Target, cytidine deaminase from Gammaproteobacteria: MKQLDWAALQQAAKDAAAQAYAPYSQFPVGVAVLAENGQIFTGCNVENASYGGTVCAERNAIAAAVVAGQRRFQALMVYTPQTKLTPPCGICRQVIAEFFLPDSPIASCNHLGQQQSWSLQQLLPDAFTPTYLAASTKIEKDV

Starting minibinder: GSEEEAERAAAVEEEGRYIAYQVLMSGSLRLAREALRFLDENPRYLSPYILRLRRFISREIAQ

Predicted structure:
């Protein structure tokens, strides 16, 4: 059983949020992902005046890791400046599911030092994966 | 008192910022319309920053 350094993940996510470009929402979000090799990669939200052009902190953090050659992860931490703790948004949950195992811890923390964790399975119980899709559906082709 | 009112205003603004964030993240016209309706029904959430975003979303929906 591997013990995760949640404090390091919280600090990395918080530091990333401080760099956010969020002039429209004024809602900075930071993410830290822990790669399988022990490296931490970070991202923040980068907003855009063009509707739909915003890129979330989760995708930016995962993209940074992929550019560095890391595609497998142990944990994800989201920092938001909210009094309530909320999980990643629905779109980001599917992006996370592409790279994380179902039992992987996904956590949120806030400016009050509070944290809550979920498993990816809890957040996206019907996630489409190659194994899930193959087990759930058979497609017969007339060729 | 006035301290309670300031705390309530801060909580309202926090929720408004989170709503704006959700709209920007989603790119969904459905969520944008829901957010605009919510803001129109609850003008207390409108800050200078949220007002600018509201105008932007309204123009994009009209296209």
């Amino acid at each position: 059983m591997k013990q995760l350094d949640w404090a390091a993940l919280q600090q990395a996510a918080k530091d990333a949020a401080a760099q956010a470009y969020a002039p429209y929402s004024q809602f900075p979000v930071g993410v830290a992902v822990l790669a399988e090799n022990g490296q931490i990669f970070t991202g923040c939200n980068v907003e855009n005046a063009s509707y739909g052009g915003t890129v979330c902190a989760e995708r930016n953090a995962i993209a940074a890791a992929v550019v560095a050659g890391q595609r497998r992860f142990q944990a994800l931490m989201v920092y938001t400046p909210q009094t309530k703790l909320t999980p990643p948004c629905g779109i980001c949950r599917q992006v996370i599911a592409e790279f994380f195992l179902p039992d992987s811890p996904i956590a949120s923390c806030n400016h009050l030092g509070q944290q809550q964790s979920w498993s990816l399975q809890q957040l996206l119980p019907d996630a489409f994966t190659p194994t899930y899709l193959a087990a759930s559906t058979k497609i017969e082709k007339d060729v | 008192g006035s301290e309670e009112e300031a705390e309530r205003a801060a909580a309202v603004e926090e929720e408004g910022r989170y709503i704006a964030y959700q709209v920007l993240m989603s790119g969904s016209l459905r969520l944008a319309r829901e957010a605009l309706r919510f803001l129109d029904e609850n003008p207390r959430y409108l800050s200078p920053y949220i007002l600018r975003l509201r105008r932007f979303i309204s123009r994009e929906i009209a296209q």

Nothing here was measured: every structure and every effect on binding came from a prediction model.

The first variant swapped E14S and E15Y in the binder's first helix. E14 had lain against target Q82 and T83 and hydrogen-bonded to T83, including its backbone, while E15 had formed a salt bridge with target K84. Together, these swaps in the binding region were predicted to disfavor binding, and the starting design remained the incumbent. The model could not place the variant reliably. Serine may have been too short to reach T83, and tyrosine had no charge to pair with K84, but the two effects were not separated.

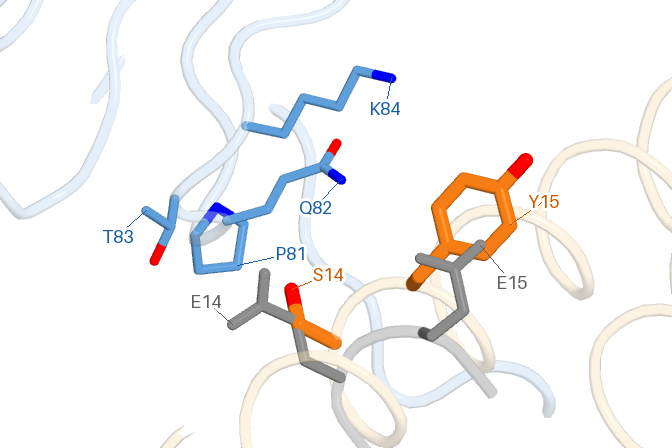
E14S and E15Y beside target P81, Q82, T83 and K84, with old side chains in gray, new ones in orange and target residues in blue. Throughout, dashed lines are the polar contacts of just the one model drawn; the text counts only contacts that most of the models share.

The next variant combined R17E, Y21W and L24Y in helix 1 with Y49F in helix 3. On the target, R17 had touched Q26 and F27, Y21 had touched F27 and V29, L24 had touched S25 and E47, and Y49 had touched Q26. With these swaps introduced, predicted affinity fell, and the incumbent stayed. No dependable binding geometry emerged. A charge reversal and two bulkier side chains on one helix face may have been more than the site could accommodate.

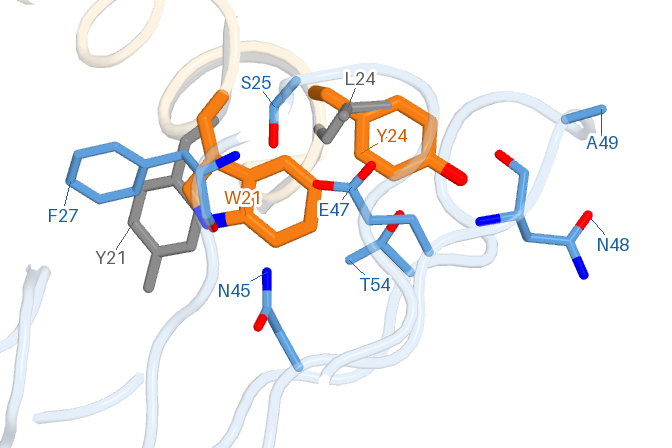
L24Y and Y21W, laid onto the earlier design's pose, near target S25, F27, E47 and T54.

L29R changed a helix 2 leucine that had only grazed target Y51. The model expected binding to hold, and the swap was not kept. R29 made no steady target contact, although binder Y21 now reached target N45 and binder L24 reached target Y51. The leucine had apparently contributed little in this pose.

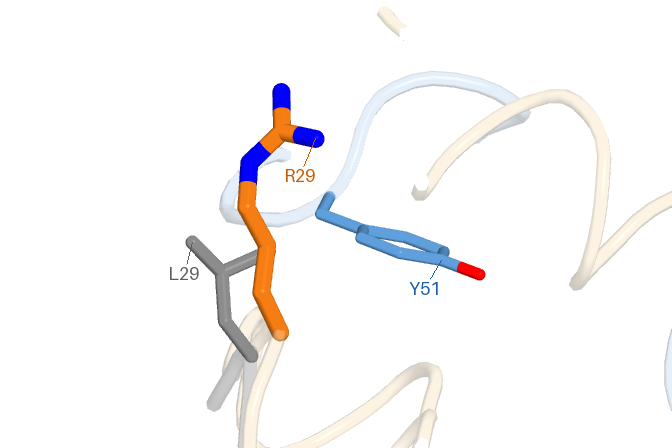
L29R near target Y51.

E60L replaced a helix 3 glutamate that had rested against target Y51. This variant was predicted to bind more tightly than the incumbent and took its place. L60 still met Y51, but the pose shifted: the backbone of binder L29 hydrogen-bonded to Y51, binder F56 reached target Y24, and binder Q63 hydrogen-bonded to the backbone of target A49. Leucine probably suited the aromatic ring better than a carboxylate, which is costly to strip of water.

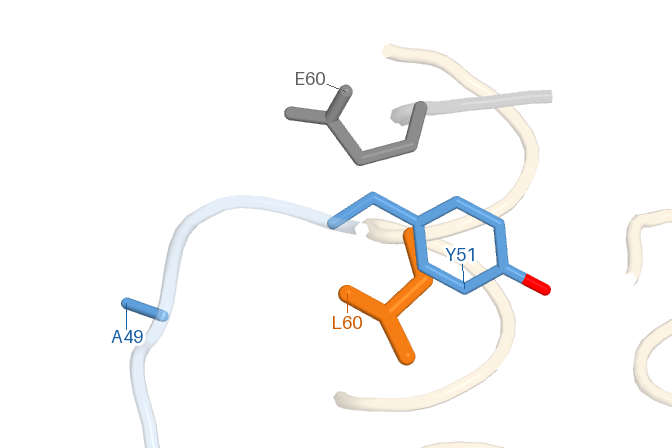
E60L beside target A49 and Y51.

L53K put a lysine in helix 3, where leucine had brushed target Y24. What it did, basically, was reduce predicted binding, so the E60L design stood. The model found no trustworthy placement for the variant, and the loss of so light a contact did not readily explain that.

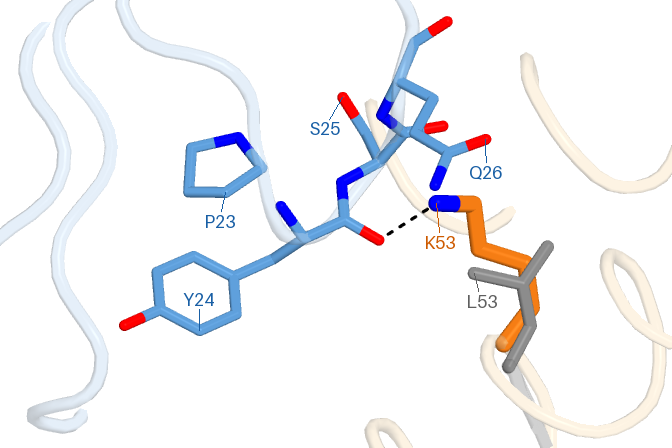
L53K near target P23, Y24, S25 and Q26.

L53K was then paired with A20V in helix 1. The alanine had sat against target S25, next to the Y24 that binder L53 brushed. The pair was predicted to favor binding, and both swaps entered the incumbent. V20 kept the S25 contact, and K53 hydrogen-bonded to target Q26 and the backbone of target Y24, while binder Y49 lost a hydrogen bond to the S25 backbone. Since lysine alone had fared worse, valine made the difference in this pairing, perhaps by seating the binder so that the amine could reach its partners. A20V was not tested alone.

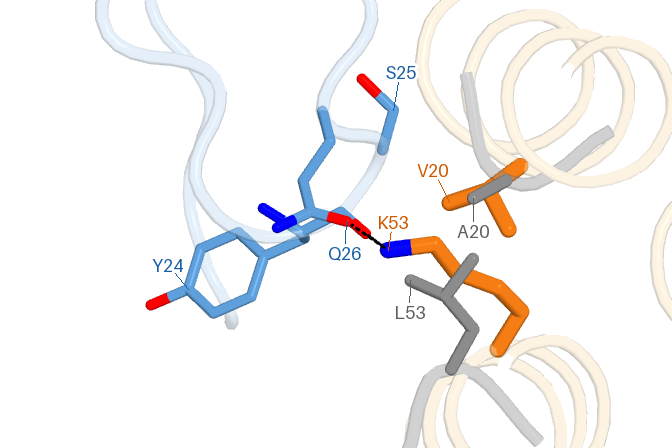
L53K and A20V beside target Y24, S25 and Q26.

R17A, Y18H, L29R and L60R came together. In helix 1, R17 had lain along target S25, Q26 and F27, and Y18 against target F27, Q82 and T86. Binder L29 and L60 had both touched target Y51, L29 also through a backbone hydrogen bond. Predicted affinity fell sharply, and none of the swaps was kept. The complex could not be modelled with confidence. Shrinking the side chains around F27 while putting charge back beside Y51 may have weakened both ends of the interface, though no single swap could be blamed.

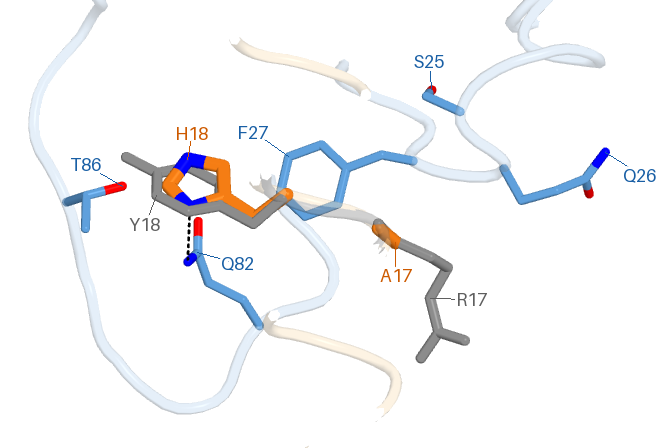
Y18H and R17A near target S25, Q26, F27, Q82 and T86.

L29W enlarged the helix 2 residue that touched target Y51 and hydrogen-bonded to it through the backbone. The model expected binding to fall steeply, and the incumbent was unchanged. W29 retained both interactions, so the contacts did not explain the drop. The rigid indole may simply have fitted poorly.

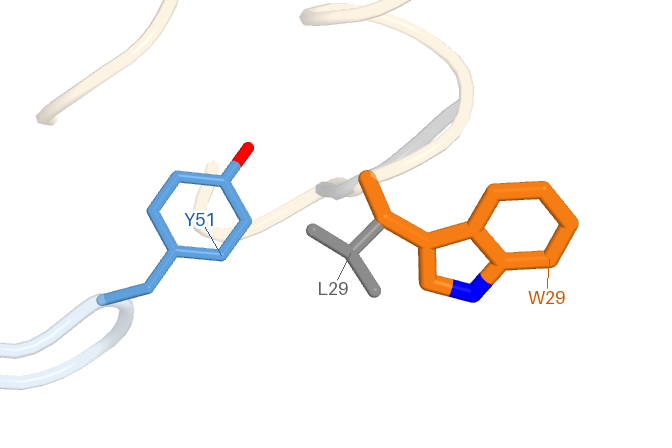
L29W beside target Y51, with the old binder laid onto the new pose.

V20I added one methylene to the helix 1 valine resting on target S25. This variant was predicted to bind far less tightly than the incumbent and was dropped. I20 still touched S25, but binder Y49 and K53 lost their hydrogen bonds to target Q26, and binder Q63 lost its bond to the backbone of target A49. The space seemed to fit valine closely, with anything larger nudging helix 3 away from its polar partners.

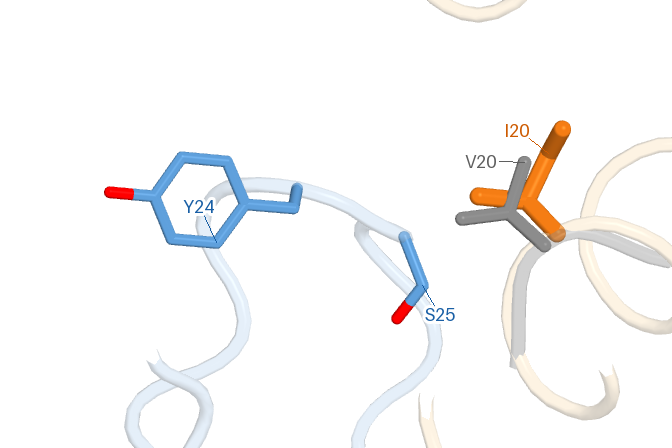
V20I beside target Y24 and S25.

The next variant carried G16A and M25S in helix 1 and L29R and L31V in helix 2. G16 and L31 had made no steady target contact, M25 had lain against target T54, C56 and C89, and L29 had held target Y51 as before. Their net effect was to boost predicted binding, and all were carried forward. A16 and V31 stayed clear of the target, and binder S25 only skimmed target T54, C56, R59, C89 and I91. R29 preserved the leucine's interactions with Y51, which binder Q63 now also touched. Alanine may have steadied the helix, or serine may have relieved crowding, but the credit could not be assigned.

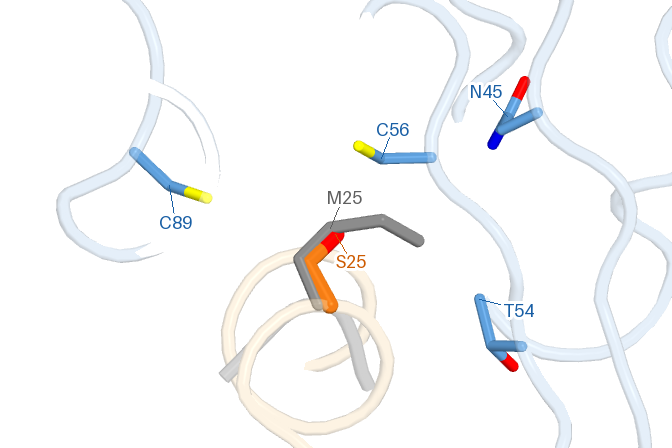
M25S near target N45, T54, C56 and C89.

S58A changed a helix 3 serine with no steady target contact. It was predicted to have a neutral influence on binding and was not adopted. A58 also stayed off the target, and alanine's preference for helices apparently added little here.

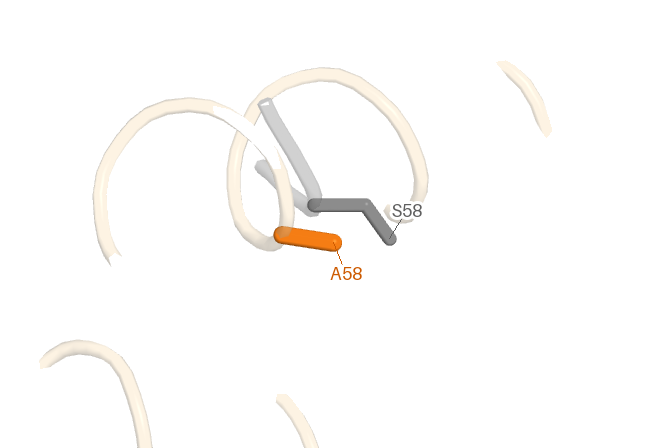
S58A, with no target residue close enough to be drawn.

E14D and K53E altered hydrogen-bonding residues in helices 1 and 3. E14 had touched target Q82 and bonded to target T83, and K53 had bonded to target Q26 and the Y24 backbone. With both introduced, modelled affinity fell a long way, and the incumbent stayed. D14 merely grazed Q82, and E53 merely grazed Y24. Binder Y49 traded its bond to Q26 for one to the target S25 backbone, and binder Q63 left target S50. Aspartate was probably too short to reach T83, while glutamate could not donate hydrogen bonds as lysine had. Either or both could have caused the drop.

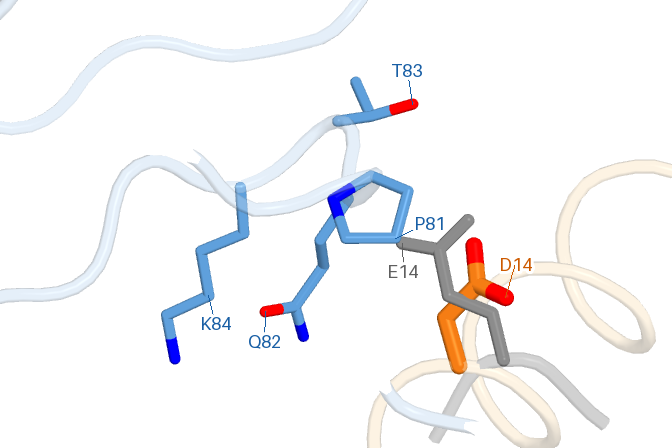
E14D near target P81, Q82, T83 and K84.

K53M and F56R both lay in helix 3, where K53 had bonded to target Y24 and Q26, and F56 had rested on target Y24 and A49. The model expected a large fall in binding, and neither swap was kept. M53 touched Y24 without hydrogen bonds, while R56 touched Y24 and bonded to the A49 backbone. Binder E15 gained a salt bridge to target K84, and binder R17 a hydrogen bond to Q26. However, binder R29 left target Y51, and binder Y49 and Q63 lost their bonds to Q26 and A49, respectively. The new polar contacts apparently could not make up for what went with the lysine amine and the phenyl ring.

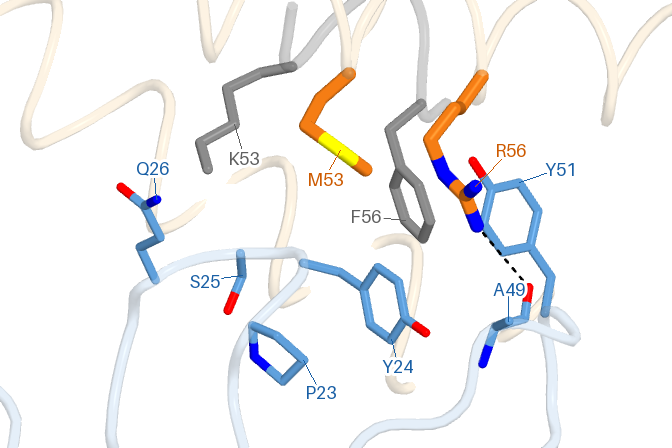
F56R and K53M near target Y24, Q26, A49 and Y51.

V20I returned alongside L24F in helix 1 and Y49R and F56Q in helix 3. On the target, V20 had touched S25, L24 had touched E47 and T54, Y49 had bonded to Q26, and F56 had touched Y24 and A49. The variant was predicted to bind much less tightly than the incumbent and was set aside. The pose shifted, with F24 meeting target Y24 and Y51 and bonding through its backbone to target T54. I20 stayed on S25 and R49 kept a bond to Q26, but Q56 hardly reached Y24. Binder K53 gained a bond to the target P23 backbone, while binder G27 and R29 lost their hold on Y51. Extra bulk on helix 1 may have displaced the binder, though V20I alone had been costly in an earlier incumbent and the other swaps could not be judged separately.

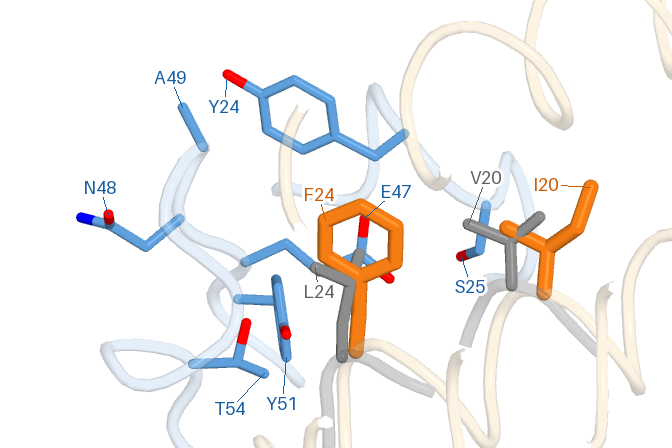
L24F and V20I near target Y24, S25, E47, Y51 and T54, with the old binder laid onto the new pose.

V12A trimmed a helix 1 valine that had no steady target contact. What it did was raise predicted binding, and this variant became the incumbent. A12 made no steady contact either, so the interface offered no explanation. Alanine favors helices more than branched valine does, and may have stabilized the stretch carrying binder E14, R17 and Y18.

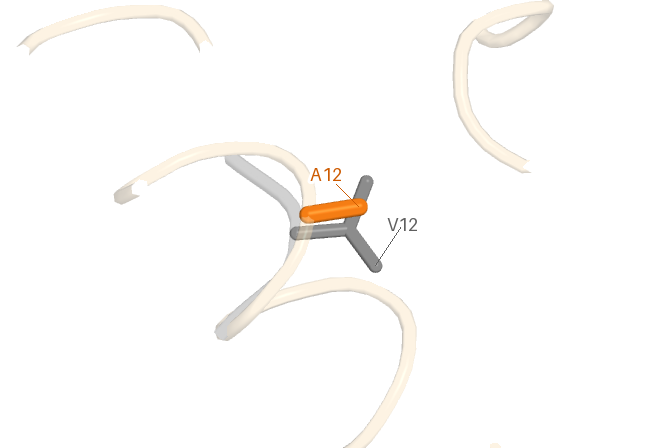
V12A, with no target residue close enough to be drawn.

E3P replaced a glutamate at the start of helix 1 that had not engaged the target. Its predicted influence on binding was neutral, and it was not kept. P3 likewise made no steady contact, and was probably tolerated because a helix's first turn can accommodate proline.

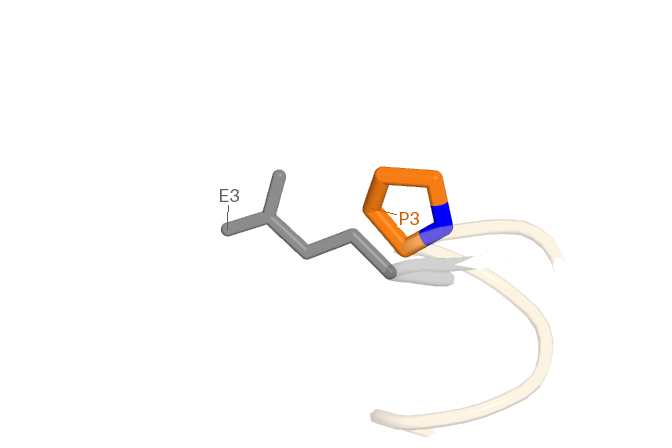
E3P, with no target residue close enough to be drawn.

R52E reversed the charge of a helix 3 residue with no steady target contact. With it introduced, predicted affinity held steady, and the incumbent remained. E52 also stayed off the target, suggesting that charge at this position mattered little.

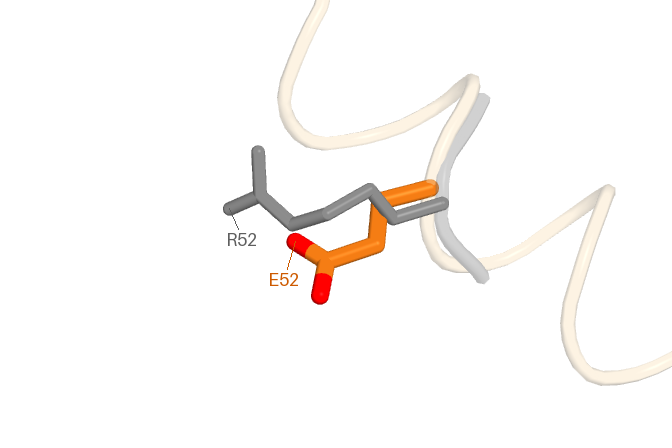
R52E, with no target residue close enough to be drawn.

The best design overall carried V12A, G16A, A20V, M25S, L29R, L31V, L53K and E60L. It had a confidently modelled interface and was predicted to bind far better than the starting design.

Final minibinder: GSEEEAERAAAAEEEARYIVYQVLSSGSRRVAREALRFLDENPRYLSPYILRKRRFISRLIAQ

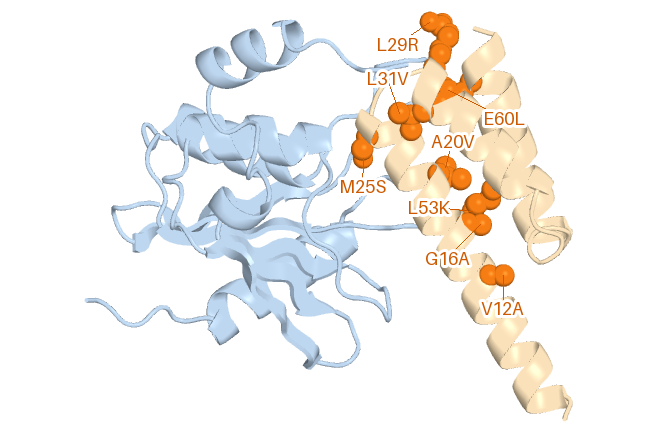
The whole final complex, with the target in pale blue, the binder in pale orange and side chains that differ from the start as orange spheres.

The predictions favored a binder fitted closely to the target's loops. On helix 1, that meant a glutamate at 14 long enough to hydrogen-bond to target T83, and the broad side chains of R17, Y18 and Y21 around target F27. It also meant valine at 20 against target S25 and leucine at 24 against target E47 and T54. On helix 3, hydrogen-bond donors at 49 and 53 served target Q26 and the Y24 backbone, with K53 favored only in the company of V20, and the ring of F56 covered target Y24 and A49. Target Y51 was held by the binder's G27 backbone, R29 and Q63. Leucine was preferred to glutamate at binder position 60, although it was not among the final design's main contacts, and alanine was preferred to valine at 12, away from the interface.

The clearest swaps to avoid, by these predictions, were isoleucine at 20, tryptophan at 29, and lysine at 53 while 20 remained alanine. Variants that shortened E14, replaced R17, enlarged L24, or removed the K53 amine or the F56 ring also fared worse, though those changes were only tested in combinations.